Engineer: A phenylalanine sits among glutamates and leucines on a helical face of this Bacillus DUF1878 family protein. How does our nanobody meet it?
Target: MNLNGEKQEVFDLGIELYEFYAAEELKNTDPFFAAARMKLYKSVLALAVNHDDLNEEEMTKIESLEDYEKILSTLPNNHLARRYYQGFQNVTPIIKSCVMADFRVSMQQFWSLIEKVLEKDSD
Starting nanobody, numbered sequentially: QVQLVESGGGLVQAGGSLRLSCAASGITFSDYNLGWYRQAPGKERELVAGIARIRNFKYYADSVKGRFTISRDNAKNTVYLQMNSLKPEDTAVYYCAALNLQYGGSVYWGQGTQVTVSS

Co-folded model of the target and the binder:
């Protein structure tokens, strides 16, 4: 499933905003860990851009990858959020474990950035 | 060999203005997202303003919205930060950065320029 033109612009802005906030972390972070976090971020961003019913309360209930996978299971197989998530699942078990150790913190950071993107697109 | 060189910092009274410049060699700024960051003593470095390579979208921290303006001149390979209505809390070392994380990840930082706003 491809994003339409308007949603693609919002998604692209979300990627660029993440780059600005990740810049300092990249300097001091294992490149493979940083890449894995970005794949997870892209999955969450794709979900937020394409999921009209997902609200802040539902995002705060995502405390584990299992919670997130349940949400993804309700989506079409070709949905971008699922496709980016598959890229994340294919990282090595060690890198995946590192991302999972900070999962709640990562999700809070991702949501903070996504809210900024959605606010800039609100007309 | 990549170099980013900031200039335009200094001492200014509250309410005053400064314009920061960052000139690059060794890279072509049109291929990069460009950002201004700042770090005050005892604090972590924070994003102040960004200008995207795609469509020149601009981002500003809430604390500087309406007062600061980021711009780029790709022909001069330079990014600017116009800072108006300066406040003492804007006192920090300001850094420019060139970012492209989508194709293997590149982040280049300048050495920083001091901005001091006196009351």
């Amino acid at each position: 499933m491809n994003l339409n033109g308007e949603k693609q612009e919002v998604f692209d802005l979300g990627i660029e905003l993440y780059e600005f906030y990740a810049a300092e972390e990249l300097k001091n972070t294992d490149p493979f860990f940083a890449a894995a976090r970005m794949k997870l971020y892209k999955s969450v961003l794709a979900l937020a851009v394409n999921h009209d019913d997902l609200n802040e309360e539902e995002m705060t209930k995502i405390e584990s990858l299992e919670d997130y996978e349940k949400i993804l299971s309700t989506l079409p197989n070709n949905h971008l959020a699922r496709r980016y998530y598959q890229g994340f699942q294919n990282v090595t078990p060690i890198i995946k474990s590192c991302v999972m150790a900070d999962f709640r913190v990562s999700m809070q950071q991702f949501w903070s950035l996504i809210e900024k993107v959605l606010e800039k697109d609100s007309d | 060999q990549v170099q980013l060189v900031e200039s335009g910092g200094g001492l200014v009274q509250a309410g005053g203005s400064l314009r920061l410049s960052c000139a690059a060699s060794g890279i072509t700024f049109s291929d990069y997202n460009l950002g201004w960051y700042r770090q005050a003593p005892g604090k972590e470095r924070e994003l102040v303003a960004g200008i995207a390579r795609i469509r020149n979208f601009k981002y500003y921290a809430d604390s500087v919205k309406g007062r600061f303006t980021i711009s780029r001149d790709n022909a001069k390979n330079t990014v600017y930060l116009q800072m108006n209505s300066l406040k003492p809390e804007d006192t920090a070392v300001y850094y420019c950065a060139a970012l492209n994380l989508q194709y293997g990840g590149s982040v280049y930082w300048g050495q920083g320029t001091q901005v001091t706003v006196s009351s």

Analyst: That is the target's Phe20, covered by binder Asn33, Leu47 and Leu99. Nearby, binder arginines pair with target glutamates. Every structure here, and every gain, loss or tie, is computed rather than measured.

Engineer: How does Leu34→Arg in CDR1 stack up against the starting design?

Analyst: Roughly level in predicted binding. Either side chain only grazes target Phe20. Binder Lys58 loses its backbone hydrogen bond to target Lys120, at no apparent cost. Leucine stays.

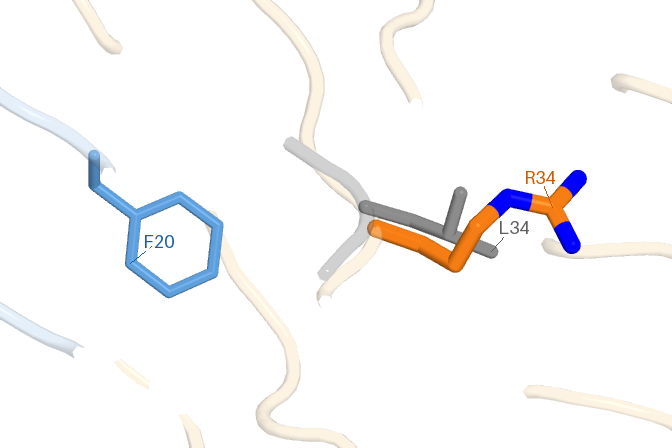
Leu34→Arg beside target Phe20, with the old side chain gray, the new one orange and target residues blue. Each close-up shows one of several predicted models, with close polar atoms joined by dashes; the text follows the consensus of the predictions, so the two can differ.

Engineer: Is it true that Gly35→Thr, next door, binds more poorly?

Analyst: Yes, it is predicted to. Gly35 lies at the edge of target Phe20, and the threonine variant has no reliable pose. There may be no room for a side chain.

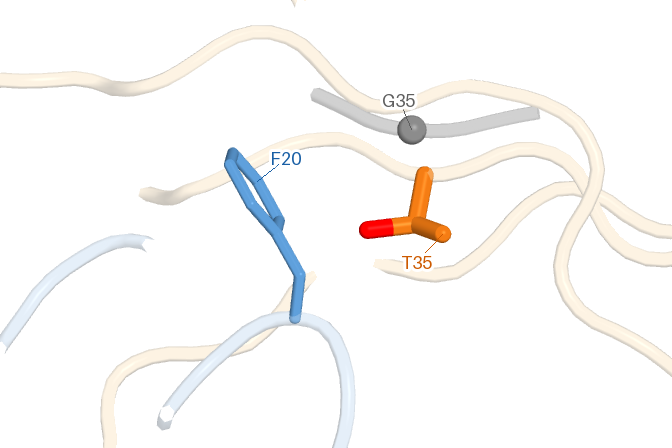
Gly35→Thr near target Phe20.

Engineer: Is Lys58→Arg in CDR2 expected to increase affinity?

Analyst: No real change is expected. The backbone hydrogen bond to target Lys120 fades to a faint contact, while binder Arg53 gains a salt bridge to target Glu16 and binder Leu101 a backbone hydrogen bond to Glu19. These may offset each other. Lysine stays.

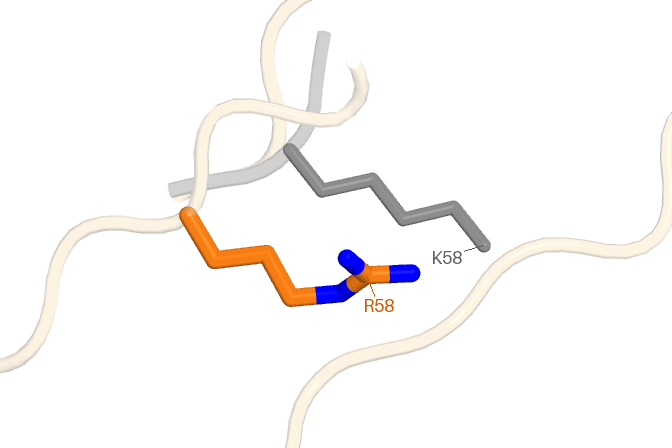
Lys58→Arg, with no target residue close enough to draw.

Engineer: Does Ala52→Ile in CDR2 show enhanced affinity?

Analyst: Yes, predicted affinity is enhanced. Alanine hardly reaches target Glu16 and Phe20, whereas isoleucine packs against Leu13, Leu17 and Phe20. The pose shifts: binder Tyr37 settles against Phe20, and binder Ile54 against Glu9 and Asp12. Filling that hydrophobic patch seems to outweigh losing the bonds from binder Asn33 and Arg53 to Glu19, and from Lys58 to Lys120. This becomes the working design.

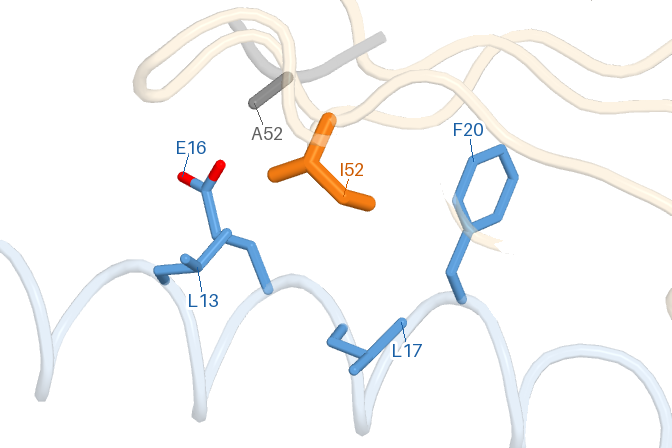
Ala52→Ile with target Leu13, Glu16, Leu17 and Phe20.

Engineer: Does Leu101→Phe in CDR3 gain or lose affinity?

Analyst: It gains, by prediction. Leucine rests on target Glu19; phenylalanine lies against Glu16, and binder Ala97 now meets Phe20. The ring plausibly covers the glutamate's nonpolar stem. The mutation is carried forward.

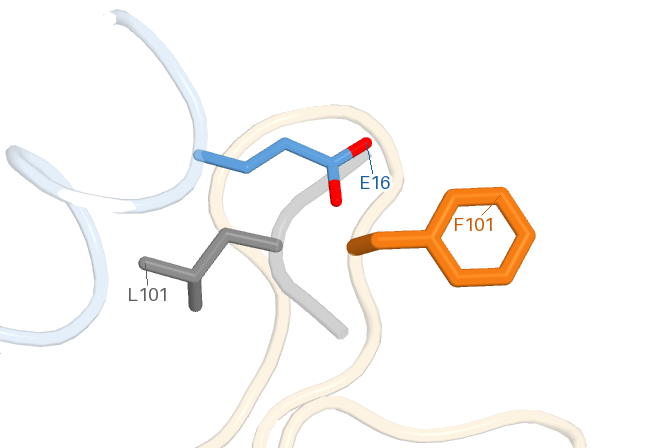
Leu101→Phe beside target Glu16, with the old binder laid onto the new pose.

Engineer: How does Phe57→Trp in CDR2 compare with the working design?

Analyst: Far behind in predicted binding. Phe57 nestles among target Leu13, Lys116, Val117 and Ser122. Tryptophan gives no dependable pose, perhaps because its larger ring does not fit.

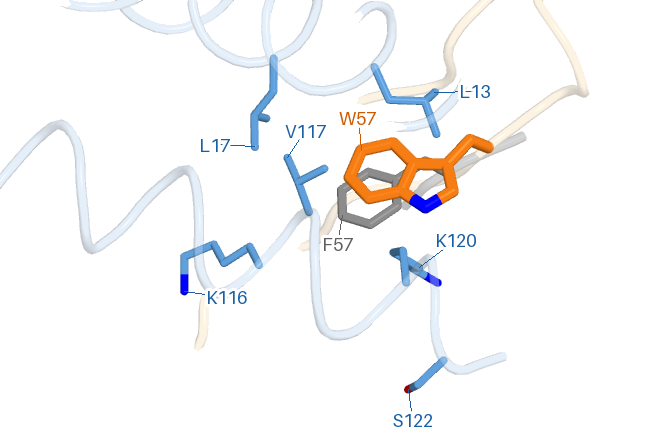
Phe57→Trp with target Leu13, Leu17, Lys116, Val117, Lys120 and Ser122.

Engineer: Would you say Tyr59→Pro, also in CDR2, weakens binding?

Analyst: Yes, greatly, according to the prediction. Tyrosine spans target Leu17, Tyr21, Leu113 and Lys116; proline keeps only Leu17. Despite some repacking elsewhere, binder Lys65 also loses its salt bridge to target Glu119. Proline lacks the reach and may strain the backbone.

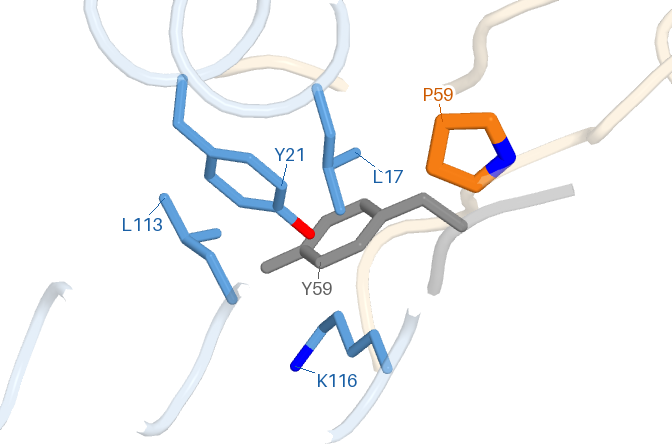
Tyr59→Pro with target Leu17, Tyr21, Leu113 and Lys116.

Engineer: Should Leu34→Trp increase affinity?

Analyst: No, a decrease is expected. Tryptophan still only brushes target Phe20, while binder Lys65 loses Glu119 and binder Ala97 loses Phe20. Its bulk may disturb the nanobody indirectly.

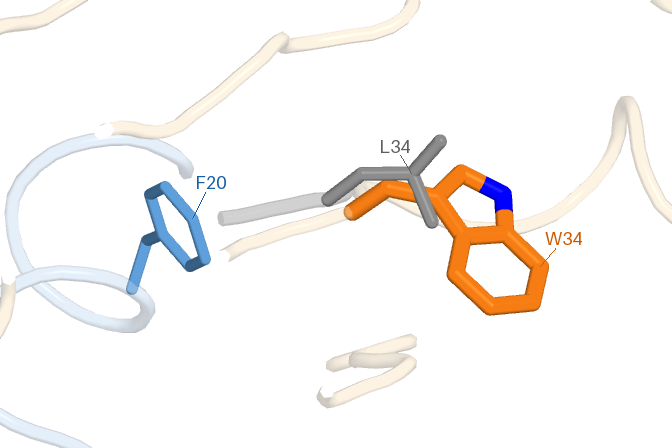
Leu34→Trp near target Phe20.

Engineer: Is affinity enhanced with Phe57→Pro?

Analyst: No, predicted affinity is sharply diminished. The ring that lay against target Leu13 and Val117 is gone, and no trustworthy pose emerges. Lost packing or a distorted CDR2 could be responsible.

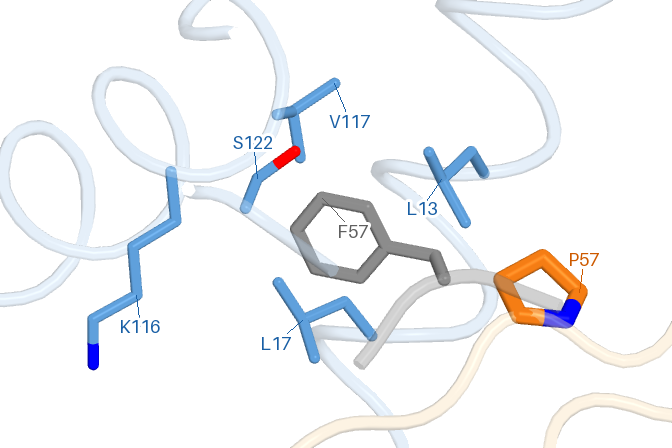
Phe57→Pro with target Leu13, Leu17, Lys116, Val117 and Ser122.

Engineer: Explain whether Tyr59→Leu gains or loses affinity.

Analyst: It loses heavily in the prediction. Leucine retains target Leu17 and Tyr21 but misses Leu113 and Lys116. Binder Phe57 slips off Lys116 and Val117, and binder Asp62 loses its salt bridge to Lys116. Extra CDR3 packing does not compensate. As with proline, reach appears to be lacking.

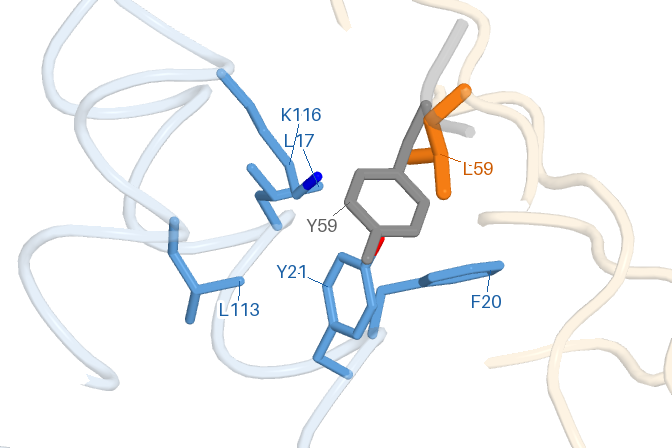
Tyr59→Leu with target Leu17, Phe20, Tyr21, Leu113 and Lys116.

Engineer: Where does Phe57→Leu stand against the working design?

Analyst: Far behind in modelled binding. No convincing pose replaces phenylalanine's fit between target Leu13 and Val117. With tryptophan and proline also faring badly, the position seems to need that particular size and flat shape.

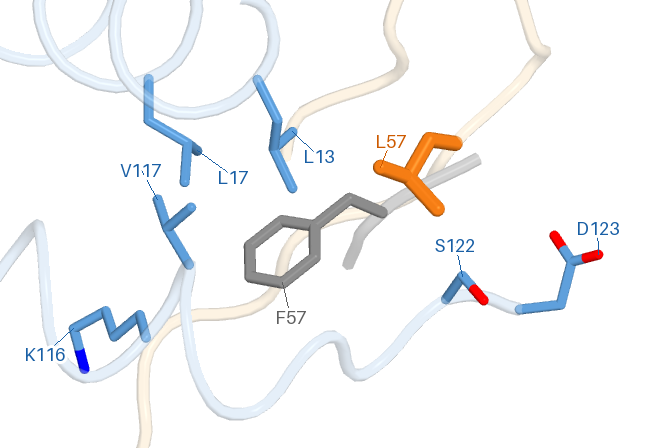
Phe57→Leu with target Leu13, Leu17, Lys116, Val117, Ser122 and Asp123.

Engineer: Is it true that Lys58→Trp binds more poorly?

Analyst: Yes, it is predicted to be far weaker. Lysine now lies against target Asp123, whereas tryptophan makes no lasting contact. Binder Asn33 and Arg53 lose their bonds to target Glu16, though binder Arg55 gains a salt bridge to Asp12. Since arginine was tolerated earlier, a flexible, positive side chain may suit this spot.

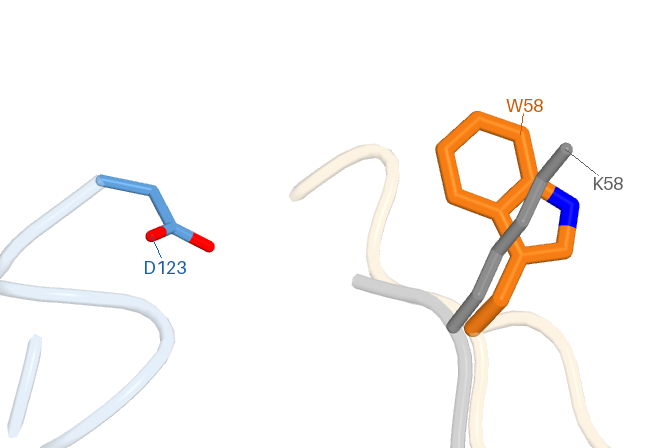
Lys58→Trp near target Asp123.

Engineer: Is Val107→Leu in CDR3 expected to raise affinity?

Analyst: Yes, an increase is expected. Valine scarcely reaches target Ala23, while the longer leucine packs against it, probably closing a small hydrophobic gap. It joins the working design.

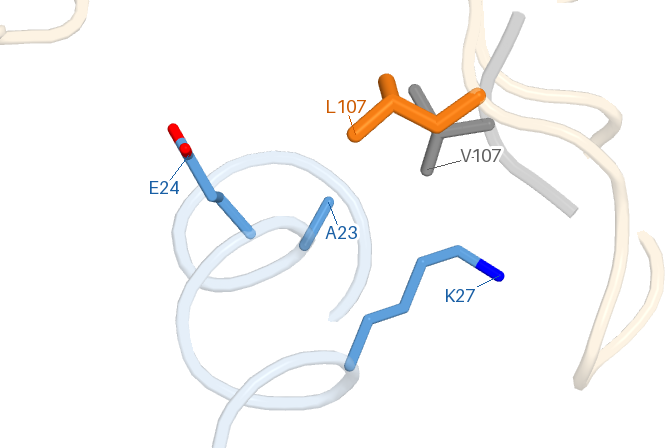
Val107→Leu with target Ala23, Glu24 and Lys27.

Engineer: Does Leu34→Phe enhance affinity?

Analyst: No, predicted affinity is comparable. Phenylalanine skims target Phe20 just as leucine does, and binder Leu99 adds a contact with Glu19. No residue tried here engages the target firmly, so leucine remains.

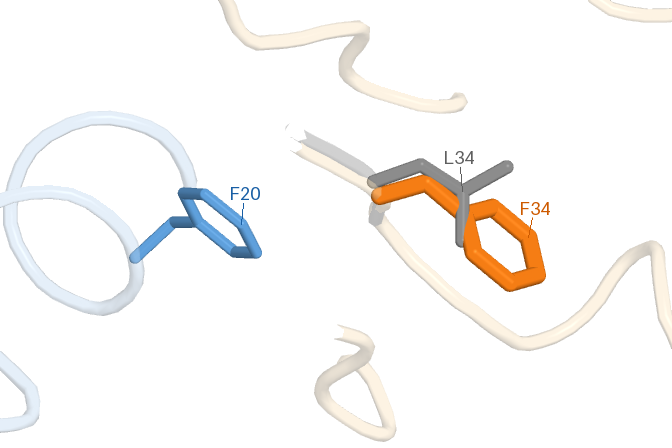
Leu34→Phe near target Phe20.

Engineer: Does Gly35→Tyr gain or lose affinity?

Analyst: It loses a great deal, as modelled. A large ring replaces the glycine bordering target Phe20, and no reliable pose results. Together with threonine, this suggests a space that must stay open.

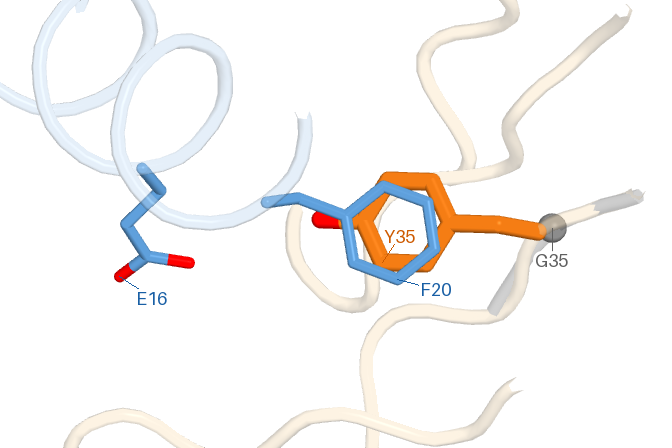
Gly35→Tyr with target Glu16 and Phe20, the variant laid onto the earlier design's pose.

Engineer: How does Gly50→Asn in CDR2 stack up?

Analyst: Far behind in predicted binding. This glycine also borders target Phe20, and with asparagine the pose is uncertain. A polar side chain may crowd that hydrophobic spot.

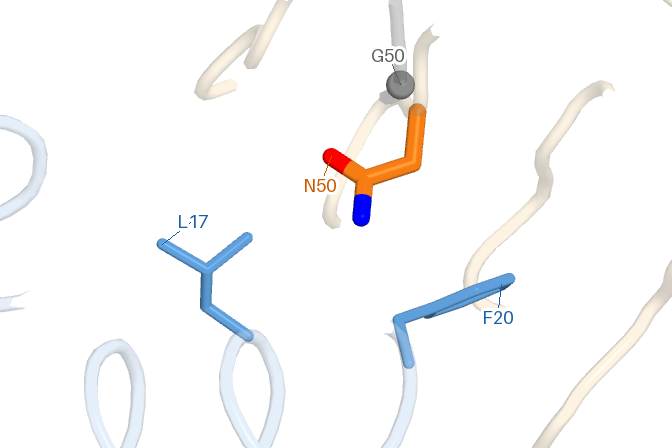
Gly50→Asn with target Leu17 and Phe20.

Engineer: Would you say Tyr103→Glu in CDR3 weakens binding?

Analyst: No, computed binding is comparable. Neither residue holds a steady target contact, which may be why the added charge matters little. Binder Leu99 picks up target Glu19, without evident benefit. Tyrosine stays.

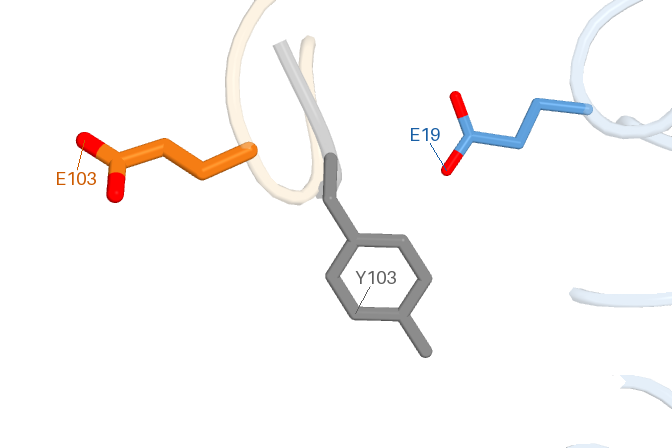
Tyr103→Glu near target Glu19.

Engineer: Which design comes out best overall?

Analyst: The one carrying Ala52→Ile + Leu101→Phe + Val107→Leu. It is predicted to bind far better than the start, with moderate confidence in its interface.
Final nanobody: QVQLVESGGGLVQAGGSLRLSCAASGITFSDYNLGWYRQAPGKERELVAGIIRIRNFKYYADSVKGRFTISRDNAKNTVYLQMNSLKPEDTAVYYCAALNFQYGGSLYWGQGTQVTVSS

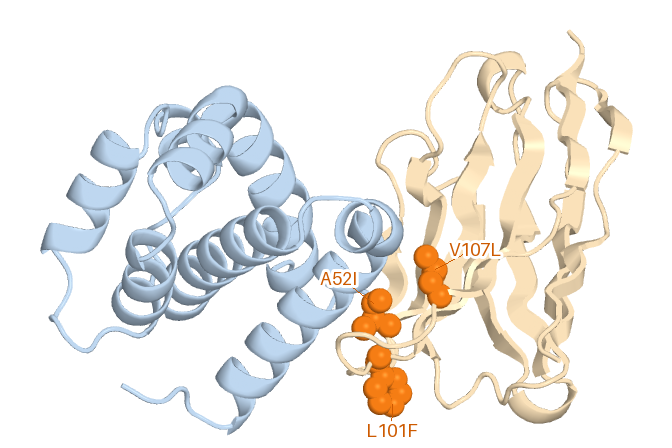
The final complex, with the target pale blue, the binder pale orange and the side chains that differ from the start as orange spheres.

Engineer: What does this target want from a binder?

Analyst: The predictions favor close hydrophobic packing around target Phe20. Binder Tyr37, Leu47, Ala97 and Leu99 surround it, and a branched isoleucine at 52 extends the cover to Leu13 and Leu17. An aromatic ring at binder position 101 suits target Glu16, and leucine at 107 reaches Ala23. Binder Phe57 and Tyr59 link the target's Leu13 to Tyr21 stretch with its Leu113 to Val117 stretch, and both rings are best kept.

Around that core, the modelled charges are complementary: binder Arg53, Arg55 and Lys65 meet target Glu16, Glu9 and Glu119, while binder Asp62 meets Lys116. The predictions favor lysine or arginine at binder position 58, and show no gain from the changes tried at 34 or 103. They argue against adding side chains at Gly35 or Gly50, tryptophan at 34, 57 or 58, and proline or leucine at 57 or 59.